Biochemist: The target is an autophagy-related protein from Tupanvirus: MNKNKLTLGEKCIQIYPNKIPIIVNLKNINVTNFNNKFLVENDIEMSYVLVIIRRKIRIAHNESLCMFIGNNLVDSPDLVSTFYSKYKNQNDGCLHITVCKQNIFGK

The starting binder is an antibody Fv: VH: QVQLQESGPGLVKPSETLSLTCTVSGSSLKKYLWHWVRQPPGKGLEGLGVIWPGGITDYNSALMSRVTISKDNSKSQVSLKMSSLTAADTAVYYCARDSLLTNEDVWGQGTTVTVSS VL: DIQMTQSPSSLSASLGDRVTISCSASQGDEDYLNWYQQKPDGTVKLLIYYASSLQSGVPSRFSGSGSGTDYTLTISSLQPEDIATYYCQQDDGDLWTFGGGTKLEIK

Predicted starting complex, target first:
Amino acid sequence: MNKNKLTLGEKCIQIYPNKIPIIVNLKNINVTNFNNKFLVENDIEMSYVLVIIRRKIRIAHNESLCMFIGNNLVDSPDLVSTFYSKYKNQNDGCLHITVCKQNIFGK
Amino acid sequence: QVQLQESGPGLVKPSETLSLTCTVSGSSLKKYLWHWVRQPPGKGLEGLGVIWPGGITDYNSALMSRVTISKDNSKSQVSLKMSSLTAADTAVYYCARDSLLTNEDVWGQGTTVTVSS
Amino acid sequence: DIQMTQSPSSLSASLGDRVTISCSASQGDEDYLNWYQQKPDGTVKLLIYYASSLQSGVPSRFSGSGSGTDYTLTISSLQPEDIATYYCQQDDGDLWTFGGGTKLEIK
Repeated sequence: MNKNKLTLGEKCIQIYPNKIPIIVNLKNINVTNFNNKFLVENDIEMSYVLVIIRRKIRIAHNESLCMFIGNNLVDSPDLVSTFYSKYKNQNDGCLHITVCKQNIFGK
Repeated sequence: QVQLQESGPGLVKPSETLSLTCTVSGSSLKKYLWHWVRQPPGKGLEGLGVIWPGGITDYNSALMSRVTISKDNSKSQVSLKMSSLTAADTAVYYCARDSLLTNEDVWGQGTTVTVSS
Repeated sequence: DIQMTQSPSSLSASLGDRVTISCSASQGDEDYLNWYQQKPDGTVKLLIYYASSLQSGVPSRFSGSGSGTDYTLTISSLQPEDIATYYCQQDDGDLWTFGGGTKLEIK
């Protein structure tokens, strides 16, 4: 294994040092031709990443989404860069998020 | 009050590169989508592309090899570049702000670009 | 890419008339269909979003209907200030795609 080889995320940051590489996994959401790879500015809030994803997948306007990193619900107004530093995937250097429809009944 | 003002050269020769600037007042560039739309004389509106919050861009597939949209948050400017101009690129060019949260948009007044020898 | 077909391309009507304009999309998009008004001076305004939702500040004589691929803009009682060209527009998550426009004139 070549330990000096840059990960995908490290290559992206070398080219675009103010951007964060994000990989999106849509759970139980059927969208054709979804490009799940995103570069976003590091100073945007995580809540706005979800709004961007919502717009791109065009779910019904009365449906809500939620976002996870691993098993952790993202419910904080912190910046994408804060979440990247904390949760980036060590194997590919990207921030992996899962997006799913929100259960409005809470049970 | 949000205002968008397009500016650019007006007259450009074929094969050259068009550079347009949308100067935005009364709004941050962040948290909004910024579109470029054009209208050839006597024809309808044609979307050219969009820059998303975070800087992701999407382009009209017929034009994507020739079009680049960028923004400068510190200057409150959204830019359009279009290479390899032909007479078919003669149009009024608009920039527009699209809100993710409120379904409001704001349009500039447009700037006329003529591609002629 | 989505194709939008409007009909008619032009229309003359009397003050007070009910006016309808049709729009057909080559593929459906969860009713992310908008209607725009372009005044003769070039000013462009959003009238209707999500196929049938009236934008703030737009007179209630304007309404939108339809779903799937077929949509209609209606002006219930034509006023002098309604002289304009009307465009349907579909937001496909990536781009704005406009119909060919309908030029409305008053007899």

Which site are we considering?

Structural biologist: A helical stretch of the target carries hydrophobic Tyr48, Val51 and Ile52, then basic Arg55 and Lys56. Beside it lie a strand, Lys37 to Glu41, and a loop, Arg58 to His61. All structures and binding effects here are computed, not measured. Binder residues are marked HC or LC for heavy or light chain, numbered sequentially along each; unmarked residues are the target's. Each mutant is compared with the parent, the best design so far.

Biochemist: Does HC Ile56Thr + LC Gly93Leu compromise binding relative to the starting design?

Structural biologist: The start has no reliable pose, so its contacts are unknown. Yes, predicted binding suffers, and the mutant cannot be placed reliably either.

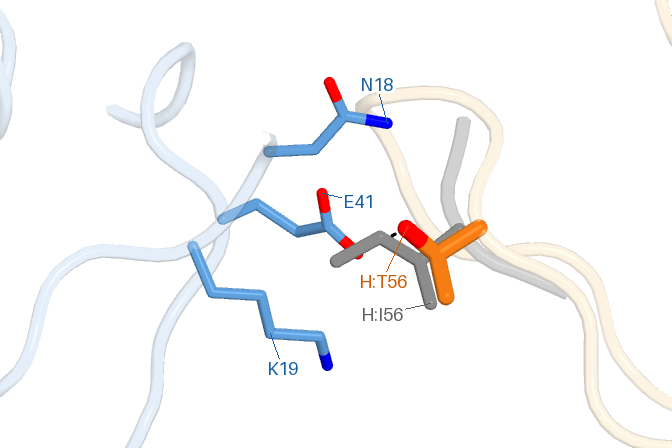
HC Ile56Thr near target Asn18, Lys19 and Glu41, with the parent overlaid on the mutant's pose, the old side chain gray, the new orange and the target blue. In every panel, a dashed line is a polar contact in that particular model; the text goes by what most predictions agree on, which may be fewer bonds.

Biochemist: True or false: HC Lys30His + HC Leu33Trp would cost some binding.

Structural biologist: True, as modelled. The pose remains uncertain, so contacts offer no explanation.

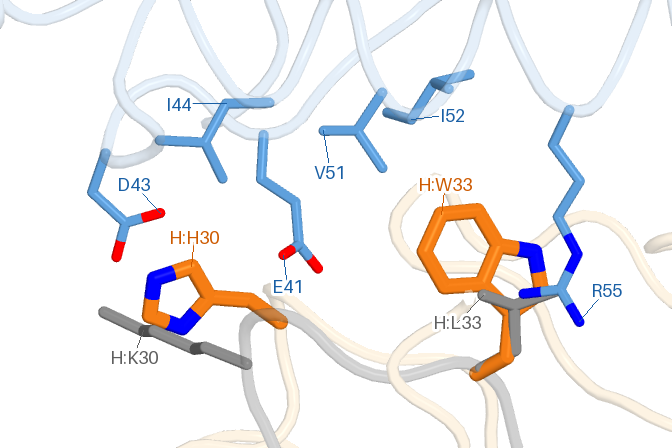
HC Lys30His + HC Leu33Trp near target Asp43, Ile52 and Arg55.

Biochemist: Suppose HC Gly55Arg + HC Asp98Ser were present. Would the binder be poorer?

Structural biologist: Yes, it is predicted to be. Both swaps make it more positive, but without a dependable pose I cannot blame charge.

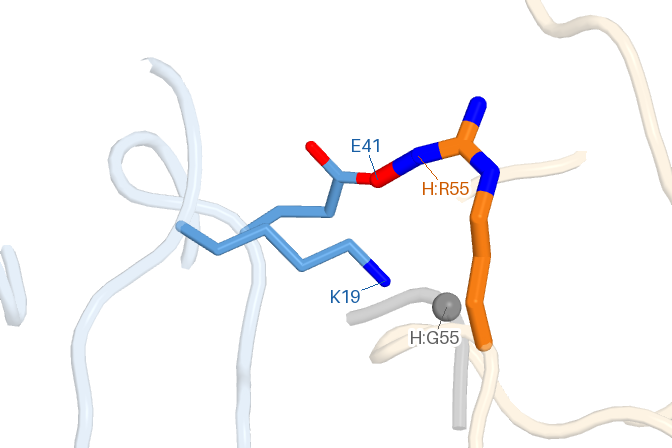
HC Gly55Arg near target Lys19 and Glu41.

Biochemist: Does HC Lys31Ile + HC Pro53Ser + HC Ser99Trp compromise binding?

Structural biologist: Yes, in the prediction, again with no settled interface to interpret. The start remains the parent.

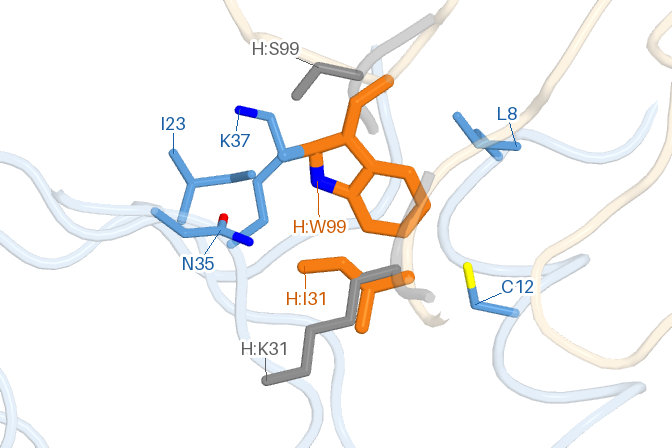
HC Lys31Ile + HC Ser99Trp near target Leu8, Ile23 and Lys37, with the parent overlaid on the mutant's pose.

Biochemist: True or false: HC Ile56Leu + HC Thr57Glu would cost binding.

Structural biologist: False; predicted binding improves, and this becomes the parent. A credible pose appears, with HC Leu56 against Phe38 and HC Glu57 lacking a steady partner. Leucine's shape may suit the aromatic ring, though neither swap is tested alone.

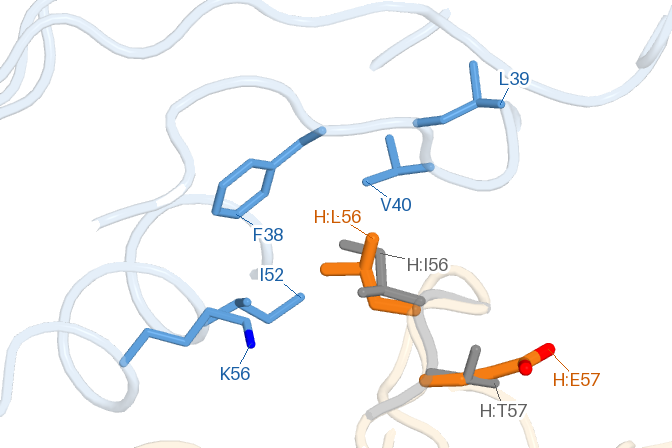
HC Ile56Leu + HC Thr57Glu near target Phe38, Leu39 and Lys56.

Biochemist: Suppose we had HC Lys30Asn + HC Gly54Ala. A poorer binder?

Structural biologist: HC Lys30 forms a salt bridge with Asp43, and HC Gly54 shares a backbone hydrogen bond with Glu41. Yes, the mutant is predicted to be far poorer. It loses its defined pose, so perhaps this parent's loops cannot accommodate the pair.

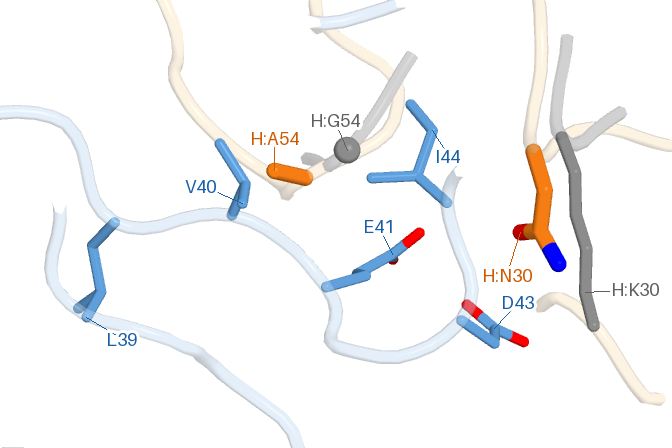
HC Lys30Asn + HC Gly54Ala near target Glu41 and Asp43, with the mutant overlaid on the parent's pose.

Biochemist: Does HC Gly55Ile + HC Asp98Glu compromise binding?

Structural biologist: HC Gly55 only grazes Lys19 and Glu41, while HC Asp98 pairs with Arg55. No, it's a predicted improvement, and both swaps stay. HC Ile55 takes over Phe38, HC Leu56 shifts to Tyr16, and HC Glu98 keeps the salt bridge. Added hydrophobic packing may outweigh losing the Glu41 backbone bond and HC Asp58's bridge to Lys56.

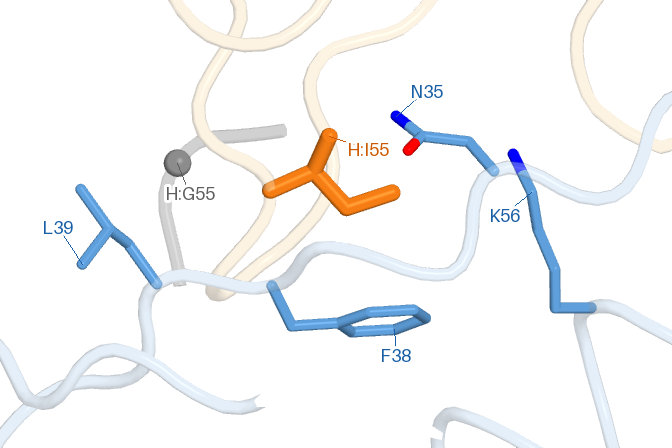
HC Gly55Ile near target Phe38 and Leu39, with the parent overlaid on the mutant's pose.

Biochemist: True or false: HC Lys31Tyr + HC Leu56Arg would cost binding.

Structural biologist: HC Lys31 bridges to Glu45 and contacts Tyr48; HC Leu56 rests on Tyr16 and Leu39. True, computed binding falls. HC Tyr31 lies against Ile44 and Tyr48, and HC Arg56 hydrogen-bonds to Tyr16 and the Leu39 backbone. Those gains may not repay the lost salt bridges, to Glu45 and between LC Asp91 and Arg58.

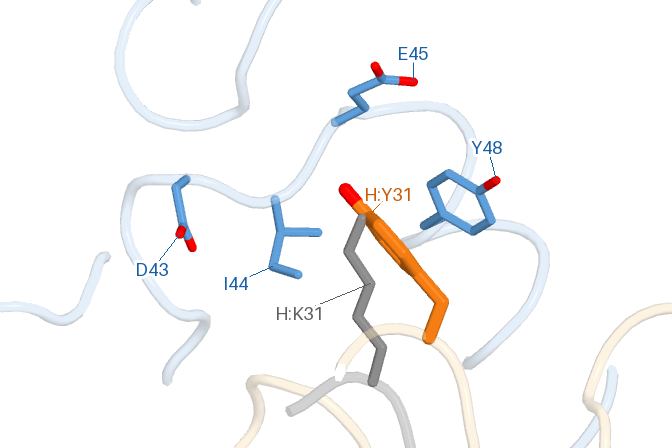
HC Lys31Tyr near target Ile44, Glu45 and Tyr48.

Biochemist: Suppose HC Leu33Phe + LC Asp91Ser were present. Would binding be poorer?

Structural biologist: HC Leu33 brushes Arg55, and LC Asp91 bridges both Arg55 and Arg58. Yes, far poorer in the model. HC Phe33 meets Arg55, but LC Ser91 hardly reaches Arg58, and HC Lys31 loses its Glu45 bridge. Removing the arginines' shared partner with little in return probably hurts, though the bulkier phenylalanine may contribute.

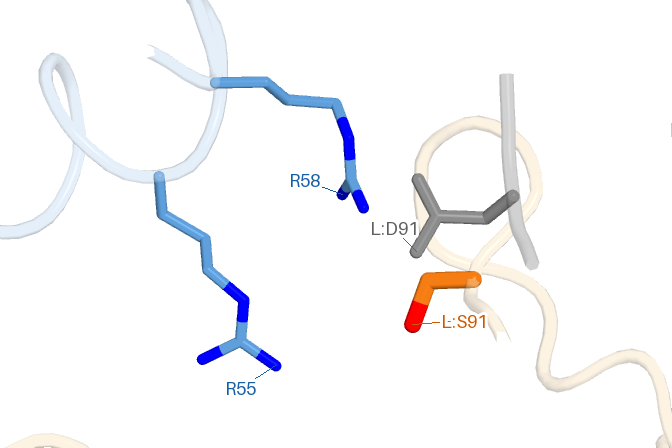
LC Asp91Ser near target Arg55 and Arg58.

Biochemist: Does HC Trp52Tyr + LC Gly93Phe compromise binding?

Structural biologist: HC Trp52 covers Ile52, Arg55 and Lys56; LC Gly93 skims Arg55, Lys56 and Arg58. No, predicted binding roughly matches the parent, which stays. HC Tyr52 hydrogen-bonds to Arg55 and still meets Lys56, plausibly an even trade. LC Phe93 only grazes Thr32 and Asn33.

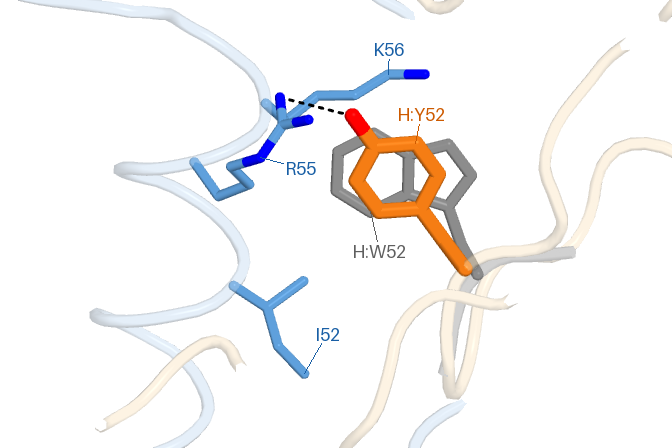
HC Trp52Tyr near target Ile52, Arg55 and Lys56.

Biochemist: True or false: HC Asp58Glu + LC Asp31Ser would cost binding.

Structural biologist: HC Asp58 hydrogen-bonds to Tyr16, while LC Asp31 has no lasting contact. False; the mutant gains predicted binding and becomes the parent. LC Ser31 nestles against Ala60 and His61, hydrogen-bonding to the histidine's backbone and side chain. HC Glu58 has no steady partner, and Arg58 trades its LC Asp91 bridge for a hydrogen bond with LC Gln90. A small hydroxyl likely fits this target loop better than a carboxylate.

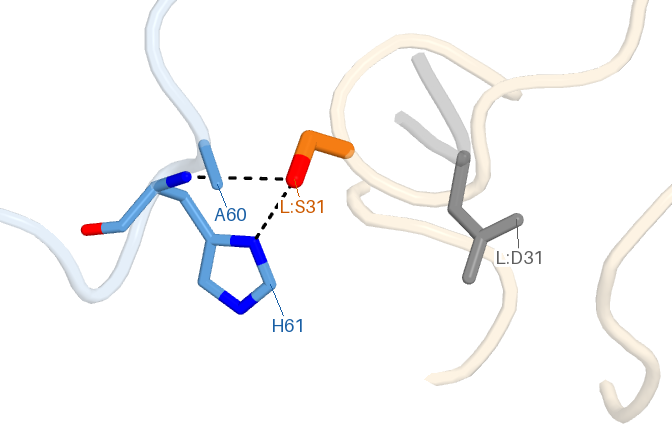
LC Asp31Ser near target Ala60 and His61.

Biochemist: Suppose we had HC Leu56Asp + LC Tyr50Phe. A poorer binder?

Structural biologist: The old residues lean on Leu39 and His61, respectively. No, it is expected to be about as good, and the parent stays. Both contacts persist, suggesting that neither leucine's hydrophobic tip nor tyrosine's hydroxyl is essential here.

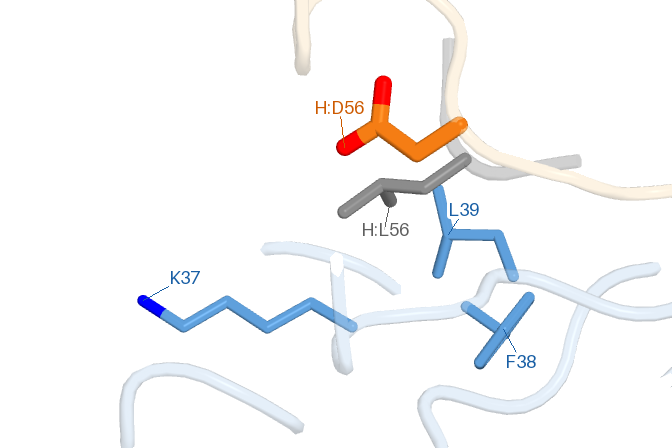
HC Leu56Asp near target Lys37, Phe38 and Leu39.

Biochemist: Does HC Lys30Asn + HC Pro53Ala + HC Gly54Ala compromise binding?

Structural biologist: HC Lys30 bridges to Asp43, HC Pro53 touches Ile52, and HC Gly54 now bonds to the Leu39 backbone. No, modelled binding improves, and all three carry forward. HC Asn30 hydrogen-bonds to Asp43, while HC Ala53 makes little contact. HC Ala54 packs against Ile44 and Tyr48, and it and HC Leu56 form backbone bonds with Glu41 and Leu39, respectively. Two of these swaps fare badly in the earlier parent, so removing the rigid proline may let the loop align with the strand, although the intervening swaps could also explain it.

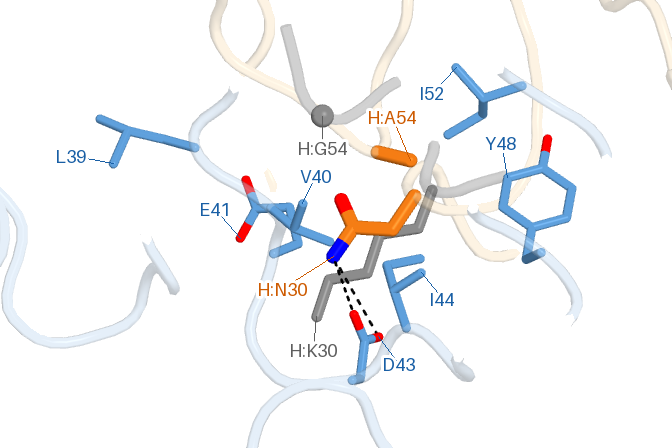
HC Lys30Asn + HC Gly54Ala near target Glu41, Asp43, Ile44 and Tyr48.

Biochemist: True or false: HC Glu57Phe + LC Tyr32Gln + LC Tyr50Ser would cost binding.

Structural biologist: HC Glu57 now contacts Asn35 and Phe38 and bridges to Lys56. LC Tyr32 lies against Arg55 and Arg58 and bonds to the Ile59 backbone; LC Tyr50 meets His61. True, the predicted loss is large. No trustworthy pose remains, perhaps because a charge pair and two aromatic contacts go at once.

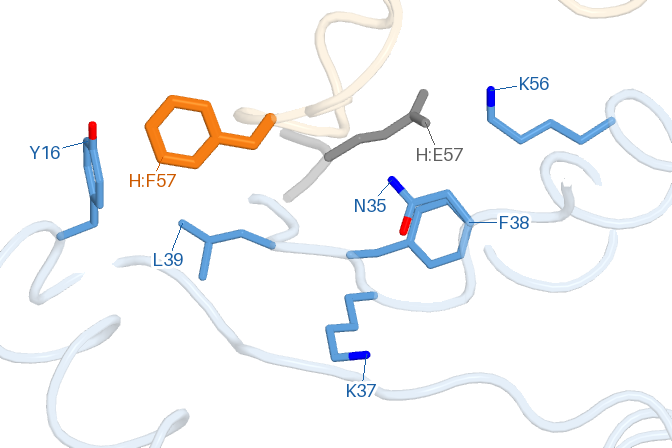
HC Glu57Phe near target Asn35, Phe38 and Lys56.

Biochemist: Suppose HC Leu100Ile + LC Tyr32Ala were present. Would binding be poorer?

Structural biologist: HC Leu100 sits on Val51, Ile52 and Arg55, and LC Tyr32 has the contacts just described. Yes, far poorer by prediction. HC Ile100 loses Ile52, and LC Ala32 scarcely reaches Arg58. Both mutants lacking this tyrosine fare badly, which suggests it matters, though neither isolates it.

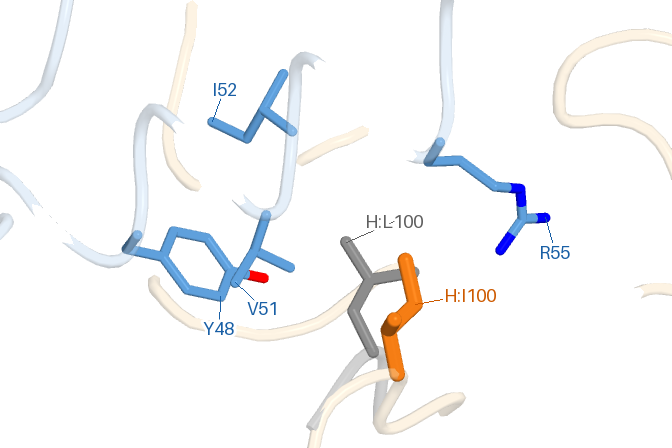
HC Leu100Ile near target Val51, Ile52 and Arg55.

Biochemist: Does HC Trp34Phe + HC Trp52Phe + LC Asp91Trp compromise binding?

Structural biologist: HC Trp34 has no steady target contact, and HC Trp52 covers Ile52, Arg55 and Lys56. LC Asp91 bridges to Arg55 and bonds through its backbone to Arg58. No, it's a predicted improvement, and the swaps are kept. Both phenylalanines behave like their predecessors. LC Trp91 keeps the Arg58 bond, lies against Arg55 and hydrogen-bonds to that residue's backbone. Aromatic rings pack well on arginine, so tryptophan may compensate for the lost salt bridge where serine cannot, though the other swaps may help.

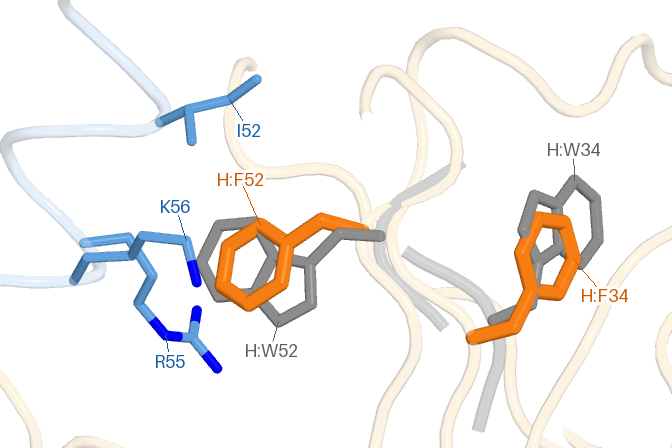
HC Trp34Phe + HC Trp52Phe, shown with target Ile52, Arg55 and Lys56.

Biochemist: Which design is best overall?

Structural biologist: That last mutant, with a confidently modelled interface and far better predicted binding than the start: VH: QVQLQESGPGLVKPSETLSLTCTVSGSSLNKYLFHWVRQPPGKGLEGLGVIFAAILEEYNSALMSRVTISKDNSKSQVSLKMSSLTAADTAVYYCARESLLTNEDVWGQGTTVTVSS VL: DIQMTQSPSSLSASLGDRVTISCSASQGDESYLNWYQQKPDGTVKLLIYYASSLQSGVPSRFSGSGSGTDYTLTISSLQPEDIATYYCQQWDGDLWTFGGGTKLEIK

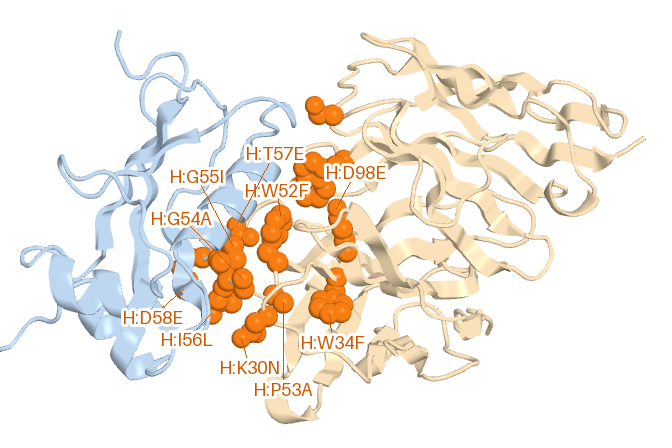
The final complex, with the target pale blue, the binder pale orange and side chains that differ from the start as orange spheres.

Biochemist: So what does this target want?

Structural biologist: The predictions favor surrounding Arg55 with an acid, HC Glu98, and nonpolar surfaces: HC Leu33, HC Phe52, HC Leu100 and LC Trp91. HC Leu101 covers Tyr48 and Val51, while HC Glu57 and LC Asp29 pair with Lys56 and Arg58.

Along the strand, they favor small residues at HC 53 and HC 54, hydrophobic HC Ile55 against Phe38, and backbone hydrogen bonds, with HC Asn30 reaching Asp43 nearby. The target loop suits a small hydroxyl at LC 31 and aromatic rings at LC 32 and LC 50. HC 56 allows some variation, as does the ring at HC 52.

They disfavor stripping the ring from LC 32, serine at LC 91, and giving up salt bridges without good replacement contacts. These lessons all come from combined swaps, whose effects can depend on the surrounding loop.